The target was the outer membrane lipoprotein carrier protein LolA from Acetobacteraceae.

Target sequence: MRRGLAATGLAIALAGCAVSGTDGLTAQQKAQVKRVEVCLNDPTPVEGSFIQRGPQQNGGAGHFRYAPGSLGLDYTVPHAMTLRASGAHLVLDDSQTGAVTRLNLSRNPLGLLLHVPVRFDGKIRVTDIRTAPGASQISLAQADNPSQGLLTLRFLDQNNRLQLSSLDGVDARGNRILIQLSDISQGSNVTGQSASVGIAPKN

Starting nanobody, numbered sequentially rather than by an antibody scheme: QVQLVESGGALVQPGGSLRLSCAASGFTLSGLIVRWYRQAPGKEREWVAGMNTGTDPISYEDSVKGRFTISRDDARNTVYLQMNSLKPEDTAVYYCNVPTFRDYWGQGTQVTVSS

A model of the two together, with the target as the first chain:
Amino acid sequence: MRRGLAATGLAIALAGCAVSGTDGLTAQQKAQVKRVEVCLNDPTPVEGSFIQRGPQQNGGAGHFRYAPGSLGLDYTVPHAMTLRASGAHLVLDDSQTGAVTRLNLSRNPLGLLLHVPVRFDGKIRVTDIRTAPGASQISLAQADNPSQGLLTLRFLDQNNRLQLSSLDGVDARGNRILIQLSDISQGSNVTGQSASVGIAPKN
Amino acid sequence: QVQLVESGGALVQPGGSLRLSCAASGFTLSGLIVRWYRQAPGKEREWVAGMNTGTDPISYEDSVKGRFTISRDDARNTVYLQMNSLKPEDTAVYYCNVPTFRDYWGQGTQVTVSS
């Protein structure tokens, strides 16, 4: 009797070239992506502790605050600094040196989350979505230029609730930033720390 | 000049209703996150409700859910907090907040629920 070789010449690409959003994902994967989108657009205040590793030899730790389209980091390690990121802009204020650094995030993976609303639409491509018991993970890139960087978000996934637990960004030059979150408070336990003087946002 | 101005706070009886307004000038609220906080005397400020005006997700603190409703009027550049079935524990100064680079806050409006 002949032994048949299984021909595997039928490969169907599940992800389209130069496509955006959730194209090529299964219905179950799209439902999971929607859960992530809902979580990231939740207006409930979120704050807690963070540890940063990277870029290169740099890092730090302190307190974070999140709102859709806005991230704040108040470093206590290595010394007092504040990072504010919103839209395509980042401001780092180093209170030890008095230095203020301003960066444009248009080519930085972290910029993928800093617009309101957070959408996985034609400008952002979901490159990976995975689930495991108690955990979920999504990877994002710019749809029209995915080589400009990758942002991976990891979530605790318990009791039908997602809770962001880390941000892992790699830019086109291979600079990596890993931010791990802990001691997270949501809702009524969040005090709105740092009542600040209002300054008009520049459009 | 950038401002958030709350209004509509008053003295009401238990079970009564109020509508608070948060009006912005110098910037546009649409496409931003708007939150309501409150602070009772001697207590820390606590979050009450939030709205993502970009996609319209709304969230409420558990003790106000079903009684309070957040809404918006983009033409007036204003967000509202409709408060129904008010209780004495709702007595506080209510603040609106827009968490951007500079965390904008209003001056607050006093709500007092007392018989």

All structures and changes in binding described here came from computation, and none was measured.

The first trial made the mutation R102D in CDR3 of the starting nanobody, which served as the template until a variant bettered it. Binder R102 had only grazed target S196, V197 and I199. The R102D variant was predicted to bind far worse. It could not be placed reliably on the target, so there were no new contacts to read. Reversing the charge may have disturbed CDR3 in this template, but the faint contacts of the arginine did not explain so large a loss.

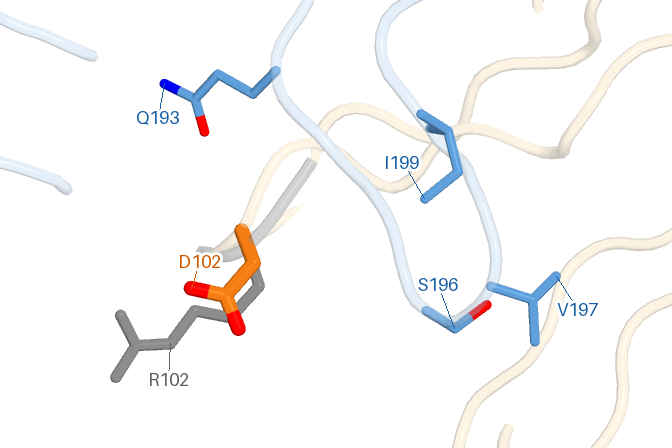
Binder mutation R102D near target Q193, S196, V197 and I199, with the old side chain in gray, the new one in orange and target residues in blue. In every panel, a dashed line is a polar contact in that particular model; the discussion ignores those that don't recur across predictions.

Trial 2 introduced S59H in CDR2, where the binder's serine had hydrogen-bonded to target T44, including its backbone. For binding to the target, S59H was predicted to be strongly detrimental. No dependable model of the complex emerged. A small hydroxyl can sit close against a loop backbone, and the bulkier histidine ring probably could not make the same bonds in that space. The template kept S59.

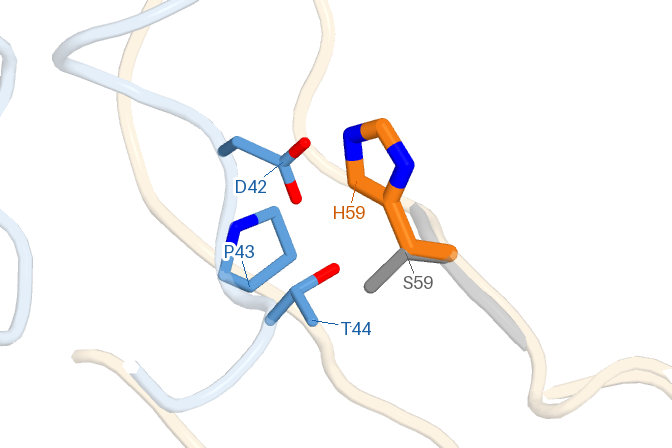
S59H beside target D42, P43 and T44, with the variant overlaid on the template's pose.

Trial 3 made L32A in CDR1, at a leucine that had no lasting contact with the target. The binder with L32A was a stronger predicted hit than the template, and it became the new template. The alanine made no lasting contact either, but its neighbor, binder I33, now also rested against target V116. The benefit was therefore probably indirect: a smaller side chain may have let CDR1 settle so that I33 reached more hydrophobic surface.

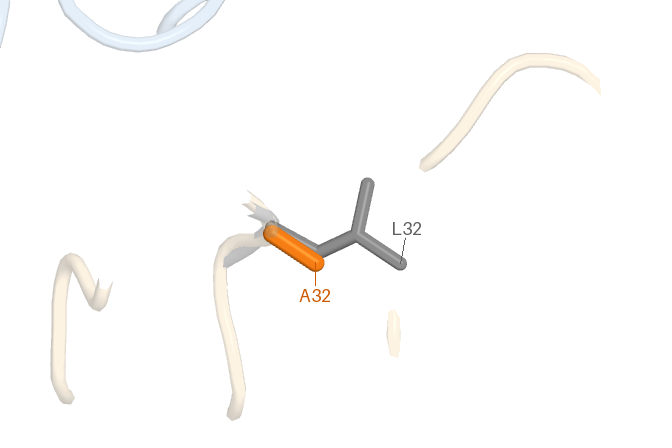
L32A in the binder, with no target residue near enough to be drawn.

Trial 4 made P57N in CDR2. The binder's proline had brushed target N41 and P43. Checked in silico, P57N looked like an upgrade, and it was carried forward alongside L32A. The asparagine lay lightly against a longer stretch of the target, V38, N41, D42 and P43, where a helix runs into a loop. Elsewhere, binder framework residue E44 lost its contact with target T191. Replacing the rigid proline ring may have let position 57 reach further along this surface, although such light contacts gave only a partial explanation.

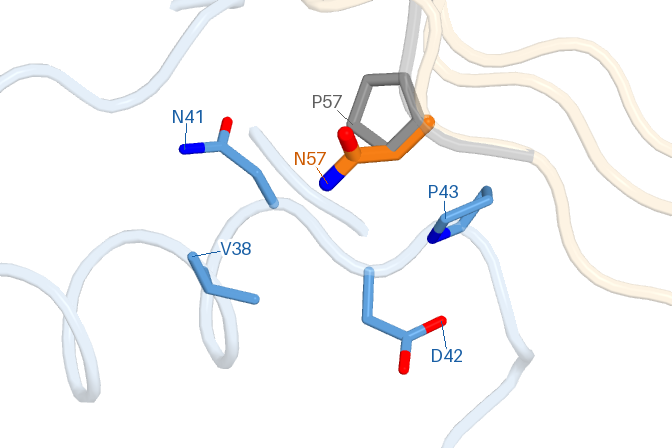
P57N beside target V38, N41, D42 and P43.

Trial 5 introduced D103S in CDR3, where the binder's aspartate had made only glancing contact with target S194 and V197. With D103S present, the binder's hold on the target was expected to loosen greatly. The variant found no well-defined position on the target, and the template was unchanged. Serine is shorter and uncharged, so the carboxylate may have mattered in some way that its sparse target contacts did not reveal.

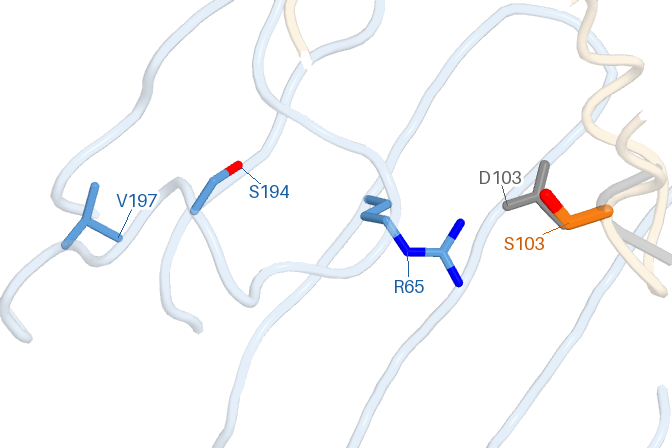
D103S near target R65, S194 and V197.

Trial 6 made N52K in CDR2. Binder N52 had hydrogen-bonded to target N41, including its backbone, and lain against P43. When N52K was introduced into the template, predicted binding was severely weakened. The arrangement of the complex became uncertain. An asparagine amide both donates and accepts hydrogen bonds at short reach, whereas lysine is long, charged and only a donor, so it probably could not reproduce the pairing with target N41.

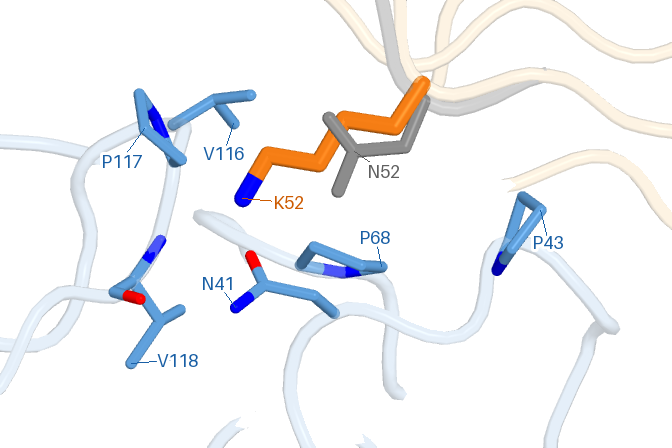
N52K near target N41, P43, P68, V116 and P117, with the variant superimposed on the template's pose.

Trial 7 returned to CDR3 with D103M, replacing the aspartate that skimmed target S194 and V197. For the D103M variant, the modelled interface was much worse. Again the binder could not be placed with confidence. A long, nonpolar side chain had served no better than a small, polar one, which pointed to the loss of aspartate itself, perhaps as a support for the shape of CDR3.

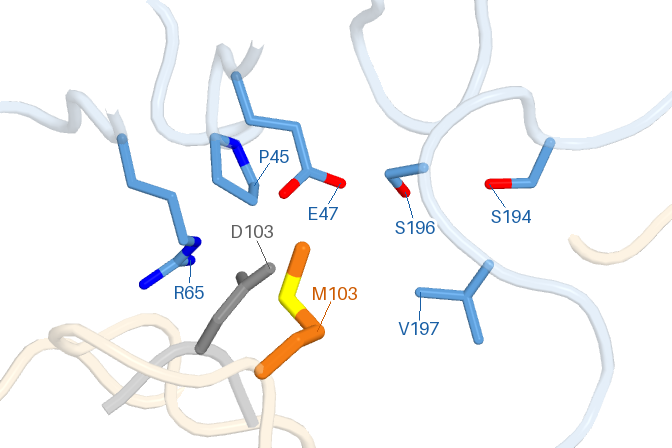
D103M near target P45, E47, R65, S194, S196 and V197.

Trial 8 made F101Y in CDR3. The binder's phenylalanine had rested on S86 and V91, both in strands of the target. The mutation was predicted to be highly detrimental to binding, and F101 was retained. The tyrosine still lay against target S86 and V91, also touched R84, and made a hydrogen bond to S86 through its own backbone. These added contacts did not account for the result. One possibility was that the extra hydroxyl was costly to strip of water or awkward to fit beside the nonpolar V91.

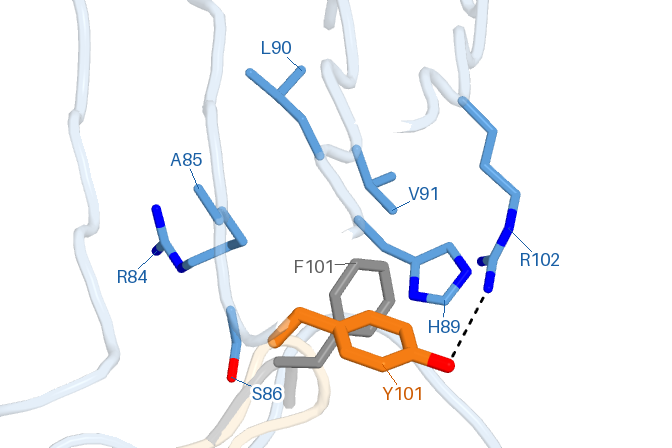
F101Y among target R84, A85, S86, H89, L90 and V91.

Trial 9 introduced N52W, replacing the CDR2 asparagine that bonded to target N41 and touched P43. The binder with N52W was a far weaker predicted hit than the template. No trustworthy binding mode was found. Tryptophan offers a broad hydrophobic face, but it was probably too large for this position and could not stand in for the amide's hydrogen bonds.

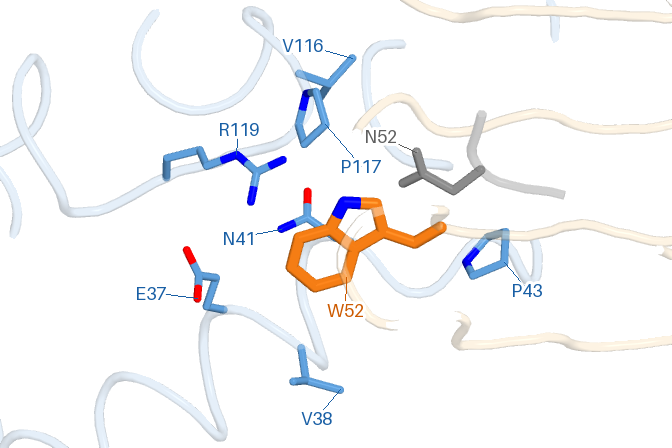
N52W near target V38, N41, P43, V116, P117 and R119.

Trial 10 made N52R at the same CDR2 position, again replacing the amide that paired with target N41 beside P43. In silico, N52R looked like a major downgrade. This variant also lacked a reliable placement. Arginine is a good hydrogen-bond donor, but its polar group lies much further from the backbone. Together with the lysine and tryptophan results, this suggested that the site needed a short polar side chain, and N52 stayed.

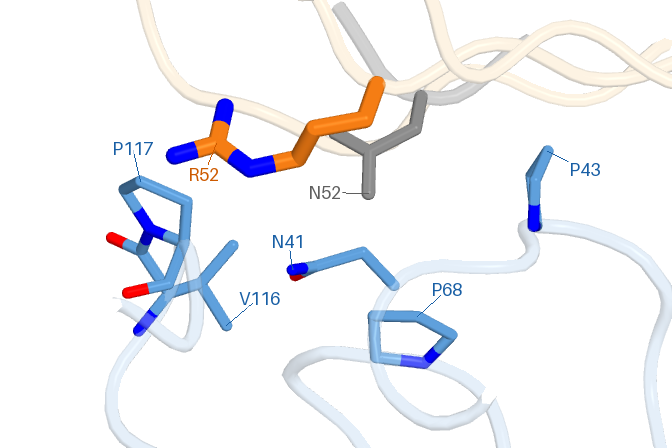
N52R near target N41, P43, P68, V116 and P117.

Trial 11 made N57I in CDR2, where the asparagine introduced earlier had loosely touched target V38, N41, D42 and P43. With N57I in place, the binder's hold was predicted to tighten, and the variant became the template. The isoleucine sat firmly against target V38, N41 and P43. Valine and proline present nonpolar surfaces, so a branched hydrocarbon side chain probably filled the space between them better than either the amide or the original, compact proline ring.

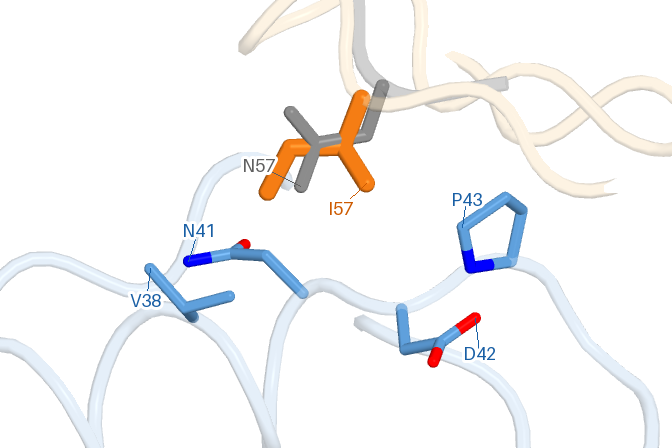
N57I beside target V38, N41, D42 and P43.

Trial 12 repeated the CDR3 mutation R102D, now on a template carrying A32 and I57, in which binder R102 had no persistent target contact. Predicted binding was left essentially unchanged, and the mutation was not adopted. The binder shifted on the target, and D102 formed a salt bridge with target R84. Binder F101 gained a hydrogen bond from its backbone to R84 and a contact with A85. The charge pairing may have been offset by the costs of desolvation and repositioning. The same mutation had been very damaging in the first trial, so its effect appeared to depend on the rest of the binder.

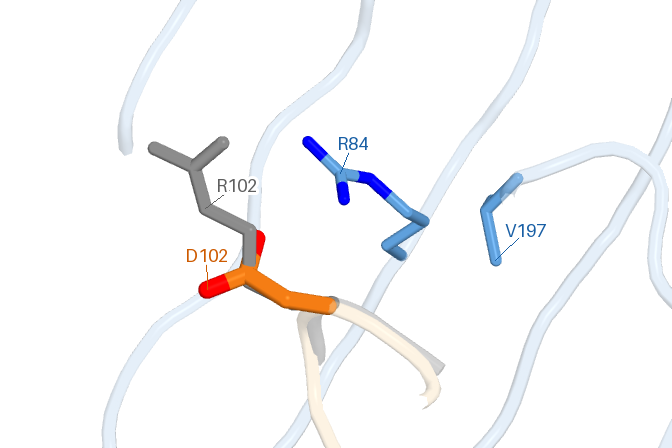
R102D near target R84 and V197.

Trial 13 introduced I33F in CDR1. The binder's isoleucine had nestled against target P43, P68 and V116. The I33F variant was computed to bind far worse. Its position on the target could not be established. Both side chains are hydrophobic, so the likely problem was size and shape, with a rigid aromatic ring failing to fit a patch that suited a branched aliphatic group.

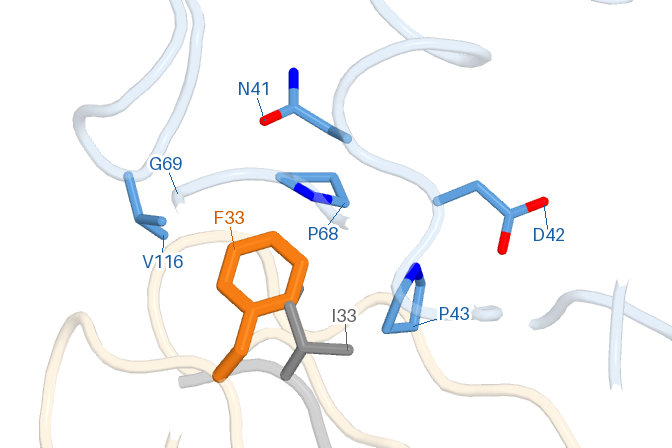
I33F near target N41, D42, P43, P68 and V116.

Trial 14 made R35F in CDR1. Binder R35 had hydrogen-bonded to the backbone of target P43 and Y66 and lain against P45. For predicted binding, R35F was strongly detrimental. The phenylalanine touched target P43, P45 and A67 but could make none of those hydrogen bonds. Binder S59 gained a contact with P43, while I33 lost P43 and I57 lost V38 and N41. The arginine had probably anchored this part of the interface, and nonpolar contact did not make up for its loss.

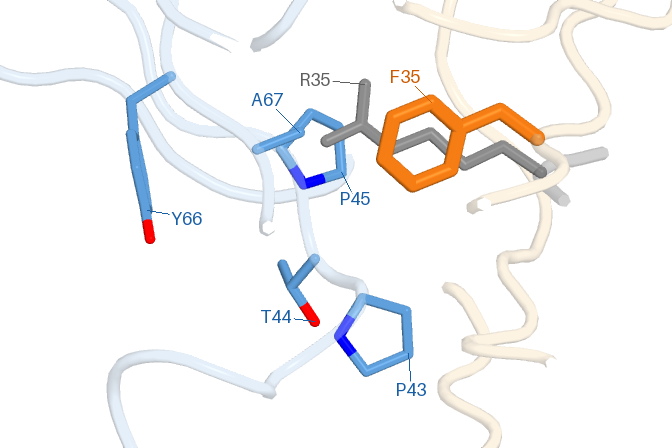
R35F among target P43, T44, P45, Y66 and A67.

Trial 15 made D103H in CDR3, at an aspartate that had no sustained target contact in this template. The binder with D103H was predicted to be a much weaker hit. As with serine and methionine here, no convincing complex was obtained. The contacts offered no explanation, though all three results were consistent with the aspartate supporting the loop's conformation or the local charge balance.

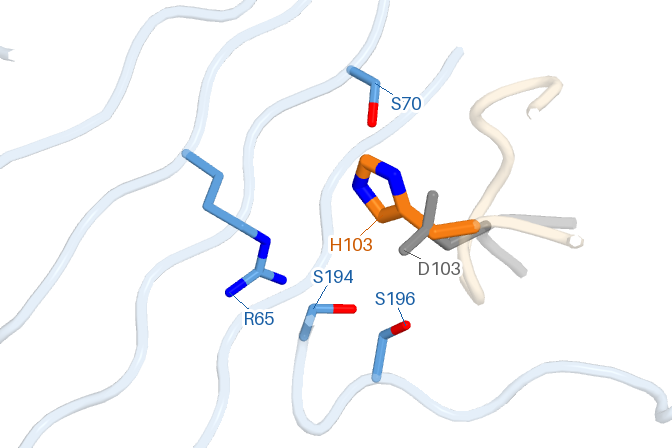
D103H near target R65, S70, S194 and S196, with the variant overlaid on the template's pose.

The best design overall was the template from trial 11, which differed from the start by L32A and P57I. It was predicted to bind far better than the starting nanobody, and its interface was modelled with confidence.

Final sequence: QVQLVESGGALVQPGGSLRLSCAASGFTLSGAIVRWYRQAPGKEREWVAGMNTGTDIISYEDSVKGRFTISRDDARNTVYLQMNSLKPEDTAVYYCNVPTFRDYWGQGTQVTVSS

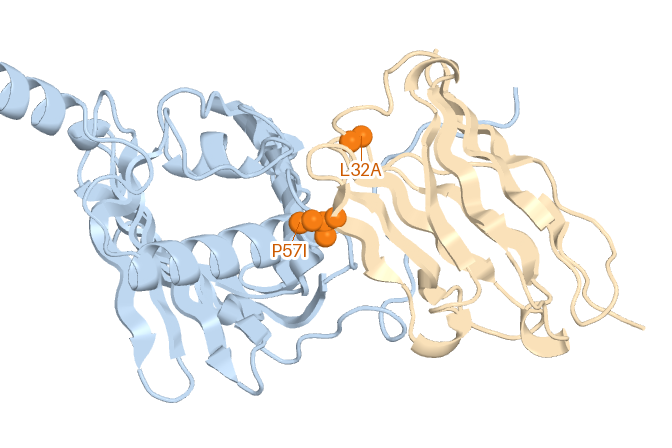
The whole final complex, with the target in pale blue, the binder in pale orange and the side chains that differ from the start as orange spheres.

The predictions favored a binder that gripped the target from V38 to P45 with well-placed hydrogen bonds flanked by snug aliphatic contacts. The polar anchors were binder R35, reaching the backbone of target P43 and Y66, and the short N52 and S59, pairing with target N41 and T44. Isoleucine suited both binder position 33, against target P43, P68 and V116, and position 57, against V38, N41 and P43. Alanine was preferred to leucine at binder position 32, just outside the contact surface. In CDR3, the predictions favored phenylalanine at 101, against target R84 and V91, and aspartate at 103 despite its lack of direct contact. Binder Y37, W47, T55, E61, P99 and W105 completed the interface but were never varied.

The changes to avoid, on these predictions, were larger side chains at binder positions 52 and 59, phenylalanine at 33 or 35, tyrosine at 101 and loss of the aspartate at 103. Aspartate at 102 was at best neutral, even when it formed a salt bridge, so an added contact alone was no assurance of better predicted binding.